The target is a bacterial SelB C-terminal domain-containing protein.

Target sequence: FKKGIDFEKLQEKNNNQMYEFLKKQGIKPEAPYNLYDFLELDRKSGDNILKKLTQKGLVVRLSHNLFIEKQALEKLMQECLNLLKNQSLDVQSMKEYFNLSRKYAIAYLEYLDKFPQVSKEAEKRFLTSI

Starting nanobody, numbered sequentially rather than by antibody convention: QVQLQESGGGLVQAGGSLRLSCAASEHISSIDAVGWFRQAPGKEREFVAAIIRDVGFTYYADSVKGRFTISRDNAKRTQYLQMSSLKPEDTAVYYCAAIPNVLGRRNPNKAGYWGQGTQVTVSS

Here is the predicted structure of the unmutated complex.
Amino acid sequence: FKKGIDFEKLQEKNNNQMYEFLKKQGIKPEAPYNLYDFLELDRKSGDNILKKLTQKGLVVRLSHNLFIEKQALEKLMQECLNLLKNQSLDVQSMKEYFNLSRKYAIAYLEYLDKFPQVSKEAEKRFLTSI
Amino acid sequence: QVQLQESGGGLVQAGGSLRLSCAASEHISSIDAVGWFRQAPGKEREFVAAIIRDVGFTYYADSVKGRFTISRDNAKRTQYLQMSSLKPEDTAVYYCAAIPNVLGRRNPNKAGYWGQGTQVTVSS
């Protein structure tokens, strides 16, 4: 059989390419099917790689089709918390401040809602005061 | 009903250290975050630190960054707040909290479970 192919090494290369691509995209990651097309991966291979990266904690799944590199999310959340010190946040302010489409703005606000110091009132988010 | 119990508070000199613990009376499934808040006499309760459970991000109030460290031991269902370089301004009752997972777009504006609090007093 073919000895010129190291499937383990090829798999690791594909994992690294997927991770680096997501990392470069920052807070506006491509949807999975576009990512797979760019990397010339079939859906099964791409889905497996995203699952592995997520299980390792290198990537965070925010919604069905939205995967973001861990450090980009962490930095964005810290920046949102800093903004909340002086203003509320909603979809419109997230879109304007971070130059985001609505889908990203919604996903990031919903992640921010996990924070114990964040409260939501009439679709706006605030730092909790008592 | 789940109850959280803090321990490890007490009296300590400025510059000293304490480690607070928070244990759950029973397993809590589907937790988004755990955290610590504190309340000094005559002041509003304020945020201290949190862990966001899915990837373990930690966040701190500016007043405690670099001095306090939050951590969690999942096997023991216990979270910890390691406090160092303590100042008289850190004197407060410290409360632990657990935020349950909330599906959908609803965001209940409060932590789901709270402890009774543990007193930390830092003398000058």

Every structure and binding effect here comes from a prediction model, so each is presumably a reasonable guess, but none is a measurement.

## Trial 1

We begin with Y59G in CDR2 and I99P in CDR3. Y59 hydrogen-bonds to the backbone of target E74 and lies against M77, Q78, L81 and F115, while I99 rests on target P116.

The calculation disfavors the pair, so the starting design remains the parent sequence. G59 only grazes target Q117, and P99 has no lasting contact. Either loss could be responsible.

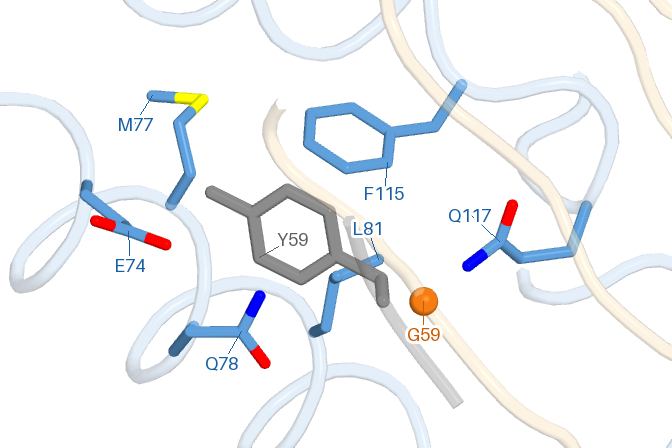
Y59G near target E74, M77, Q78, L81 and F115, with the old side chain gray, the new one orange and target residues blue. Dashes in these pictures mark polar contacts in a single prediction; the text follows the consensus of the predictions, so the two can differ.

## Trial 2

Next comes I99V alone, shortening the side chain on target P116.

Predicted binding is stronger, and we carry V99 forward. Valine keeps the proline contact, and framework R45 picks up target I130, although binder I52 loses target Y111. Perhaps the smaller hydrophobic group fits more comfortably.

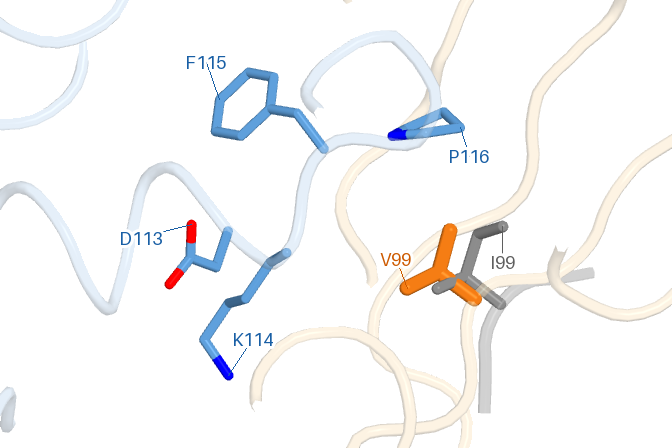
I99V beside target K114, F115 and P116.

## Trial 3

V102S, N107R and K110G change CDR3 residues that have no persistent contact with the target.

This set is favored and becomes the parent sequence. The backbones of G110 and neighboring P108 now hydrogen-bond to target S119. S102 brushes target D113, and R107 brushes S119 and K120. The loop probably settles closer to the target's strand, though no single replacement can take the credit.

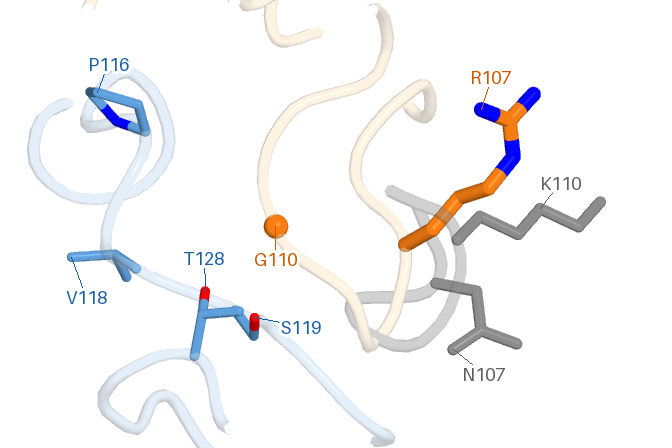
K110G and N107R near target P116, V118, S119 and T128.

## Trial 4

Now we try F57D, Y59L and R107K. In CDR2, F57 lies against target K70, L73, E74 and Y111, and Y59 bonds to E74 while touching Q78, L81 and F115. R107 still only skims the target.

Predicted binding is far weaker, and the parent sequence stays. The model cannot place this variant reliably. Losing both aromatic rings, with an acid introduced near target E74, is a plausible cause.

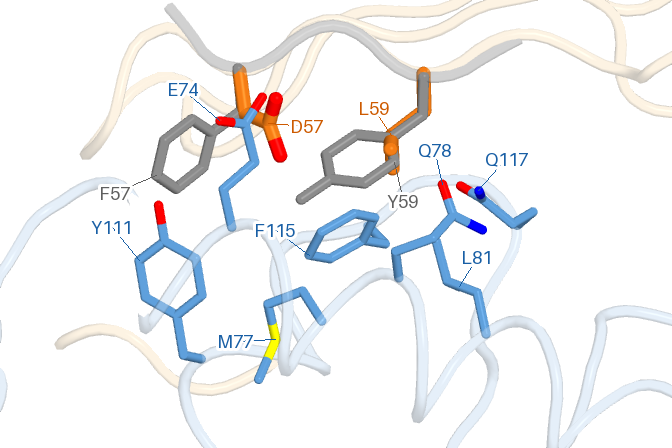
F57D and Y59L, overlaid on the parent pose, near target E74, L81, Y111 and F115.

## Trial 5

Here the replacements are D54F, R106Y and G110H. D54 hydrogen-bonds to target Y111, R106 to the backbone of target D113, F115 and V118, and G110 to target S119.

The calculation strongly disfavors them, and we keep none. With no trustworthy placement, we can only suspect that three rings disrupt these polar contacts.

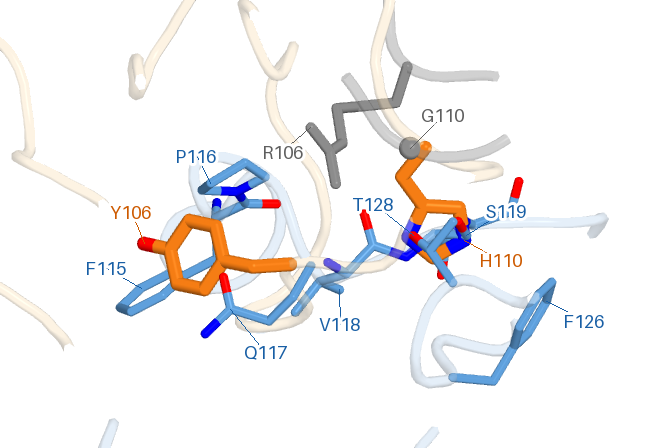
R106Y and G110H, overlaid on the parent pose, near target F115, V118, S119 and K120.

## Trial 6

We take R106Y by itself, removing the arginine that bonds to the target backbone at D113, F115 and V118.

Predicted binding is essentially unchanged, and the parent sequence keeps R106. Y106 leans on target E121, while binder R107 takes over bonds to D113 and V118 and pairs its backbone with K120. The neighboring arginine apparently compensates, so R106Y alone does not explain trial 5.

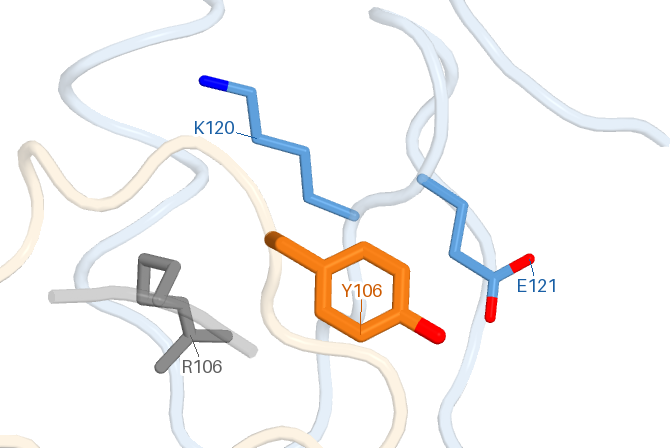
R106Y near target K120 and E121.

## Trial 7

This trial combines A50F in CDR2 with N109F and A111G in CDR3. Both alanines touch target P116, and N109 lightly contacts target S119 and T128.

The combination is heavily disfavored and is dropped. Its position on the target is uncertain. A ring at binder position 50 might crowd P116, while glycine removes a methyl group that touched it.

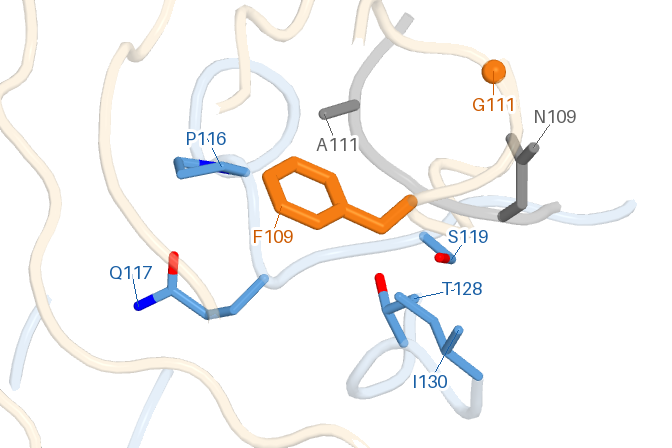
N109F and A111G, overlaid on the parent pose, near target P116, S119 and T128.

## Trial 8

We turn to D54I, V55A and R107T. D54 bonds to target Y111, V55 touches target G57, V60 and K70, and R107 skims S119 and K120.

Predicted binding weakens, leaving the parent sequence in place. I54 still bonds to Y111 through its backbone, but A55 retains only V60, T107 just reaches S119, and binder Y59 loses its bond to target E74. A looser CDR2 fit may contribute.

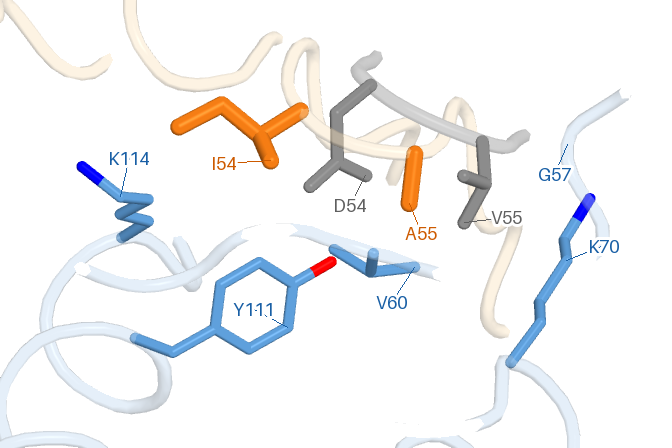
D54I and V55A near target G57, V60, K70, Y111 and K114.

## Trial 9

P100A, S102V and G110K all fall in CDR3. P100 has no regular partner, S102 brushes target D113, and G110 bonds to target S119.

The calculation disfavors this set, and we leave it behind. A100 and V102 make no lasting contact. K110 reaches the backbone of target F115 and V118, but both G110's and P108's bonds to S119 disappear, suggesting a poor exchange.

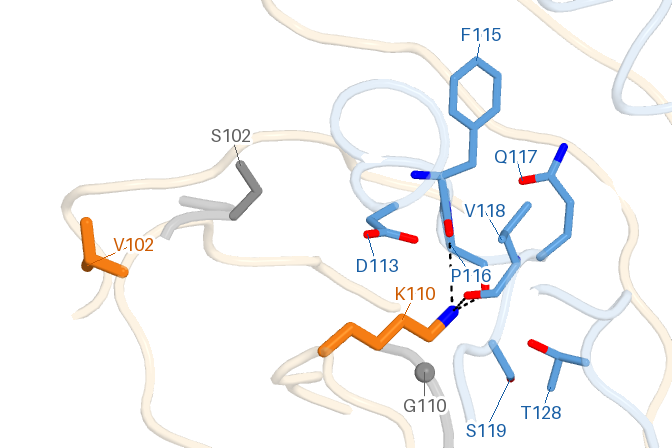
G110K and S102V near target D113, F115, V118 and S119.

## Trial 10

Now consider V55T and A111P. V55 touches target G57, V60 and K70, and A111 sits on target P116.

Predicted binding grows stronger, giving a new parent sequence. T55 keeps V60, adds packing and a hydrogen bond with target Y111, and bonds to K70 through backbone. P111 stays on P116, and binder A33, S102 and L103 gain contacts with target P116, D113 and E110, respectively. Threonine adds a hydroxyl to a valine-like shape, and proline may stiffen CDR3, but their contributions are not separated.

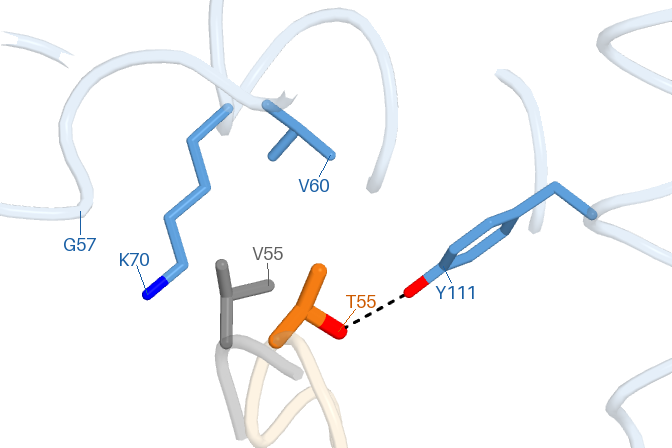
V55T near target G57, V60, K70 and Y111.

## Trial 11

V99I, G110K and P111A restore three starting residues. V99 and P111 flank target P116, and G110 bonds to target S119.

Predicted binding is much weaker, so the parent sequence stands. I99 keeps P116, and K110 bonds to the backbone of target D113, F115 and V118. However, A111 disengages, as do S102 and L103. Lysine's new bonds apparently cannot offset the poorer loop fit.

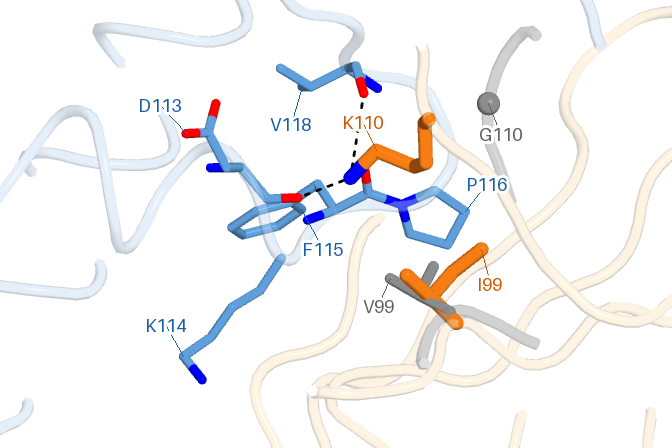
G110K and V99I near target D113, F115, P116 and V118.

## Trial 12

Next are T58I and P111S. T58, in CDR2, grazes target E74, and P111 rests on target P116.

The pair is disfavored and discarded. Neither new residue holds a contact, and binder T55, S102 and L103 lose packing, as in trial 11. Both variants remove P111, hinting that it organizes the interface.

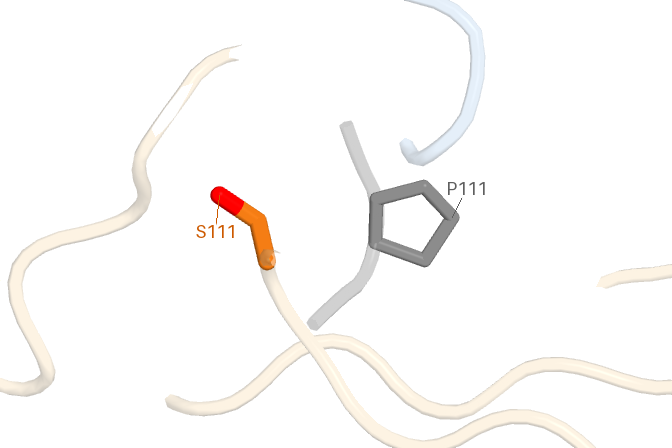
P111S, with no target residue near enough to draw.

## Trial 13

We try L103I and G110L, where L103 touches target E110 and binder G110 bonds to target S119.

Weaker predicted binding means we keep the parent sequence. I103 disengages, and L110 only skims target P116, V118 and S119, without the hydrogen bond. A side chain here may hold the loop away from the strand.

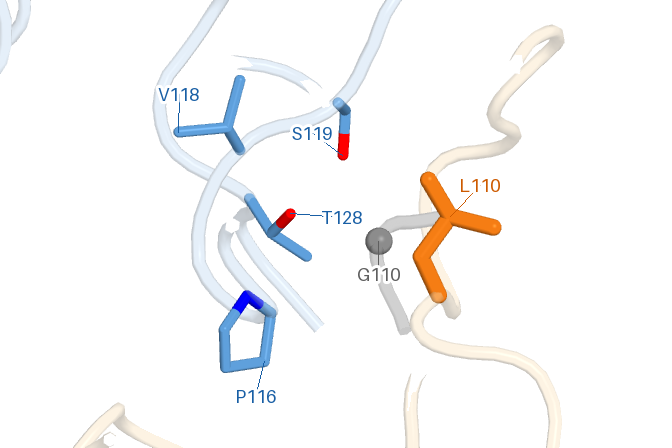
G110L near target P116, V118, S119 and T128.

## Trial 14

I52F and P111M alter neighboring parts of the interface. I52, in CDR2, fits against target Y111, K114 and F115, and binder P111 touches target P116.

The calculation strongly disfavors the pair, and neither is kept. No dependable complex emerges, so crowding by either larger residue is only a guess.

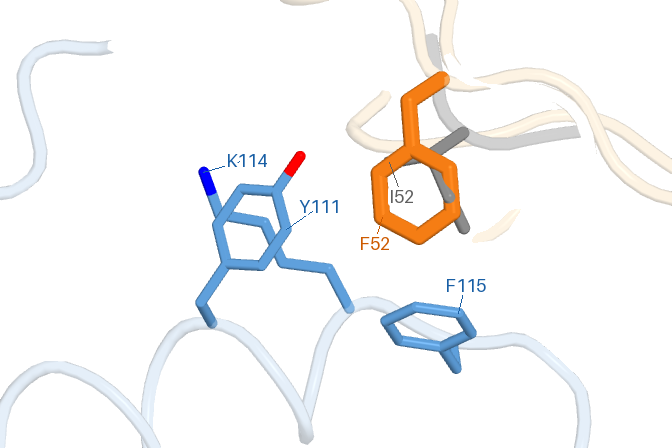
I52F near target Y111, K114 and F115.

## Trial 15

Here R107T stands alone. In this parent sequence, R107 hydrogen-bonds to the backbone of target D113, F115 and V118, and pairs its own backbone with K120.

Predicted binding is weaker, so arginine stays. T107 merely brushes target S119 and K120, and binder I52 and F57 also lose packing. Threonine is probably too short to reach the carbonyl oxygens that arginine can gather.

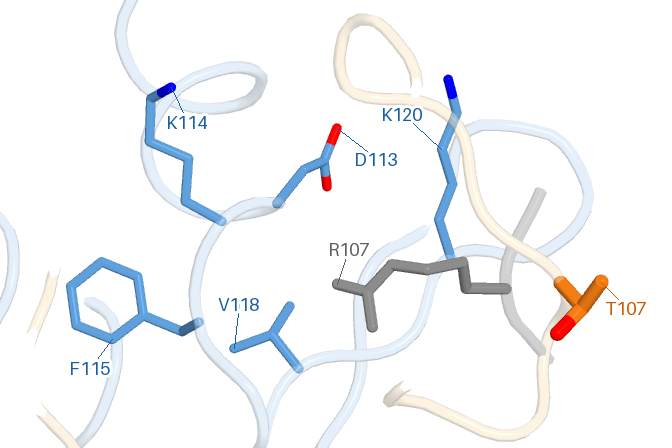
R107T near target D113, F115, V118 and K120.

## Trial 16

L103P and G110R replace the residues contacting target E110 and S119, respectively.

They are strongly disfavored, and the parent sequence holds. Neither newcomer stays in contact. Binder R106 loses its salt bridge to target E121, and R107 its backbone pairing with K120. Adding proline and removing glycine may both distort CDR3.

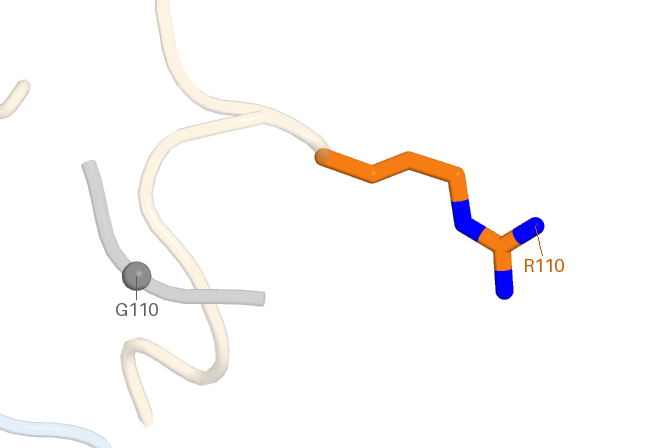
G110R, with no target residue near enough to draw.

## Trial 17

We test I52F on its own, at the isoleucine lying against target Y111, K114 and F115.

Predicted binding is far weaker, and I52 is retained. Phenylalanine touches the same residues, but binder D54 loses target Y111 and A33 loses target P116. The ring seems to displace its neighbors, which could also account for trial 14.

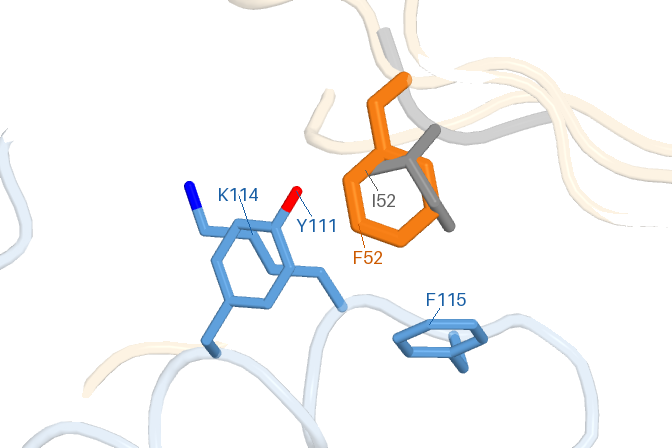
I52F beside target Y111, K114 and F115.

## What the predictions favor

The best design comes from trial 10, carrying V55T, I99V, V102S, N107R, K110G and A111P. Its interface is confidently modelled, and its predicted binding is far stronger than at the start.

Final sequence: QVQLQESGGGLVQAGGSLRLSCAASEHISSIDAVGWFRQAPGKEREFVAAIIRDTGFTYYADSVKGRFTISRDNAKRTQYLQMSSLKPEDTAVYYCAAVPNSLGRRRPNGPGYWGQGTQVTVSS

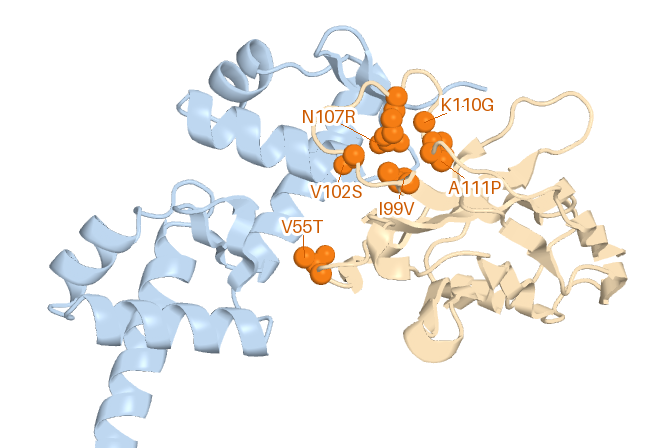
The final complex, with the target pale blue, the binder pale orange and changed side chains as orange spheres.

The predictions favor compact hydrophobic residues around target P116: binder A33, A50, V99 and P111. Along the target's helices, they favor isoleucine at binder position 52, hydrogen-bonding D54 and T55 beside target Y111, and aromatic F57 and Y59. Binder D32 and D62 form salt bridges with target K114 and K85, though neither is tested.

In CDR3, R107 supplies a long hydrogen-bond donor for the target backbone at D113, F115 and V118, while P108 and G110 bond to S119. Position 106 tolerates tyrosine with arginine next door.

The clearest things to avoid are phenylalanine at binder position 52 and threonine at 107. Replacing G110, P111 or the CDR2 aromatics is also disfavored, although that evidence comes only from combined replacements.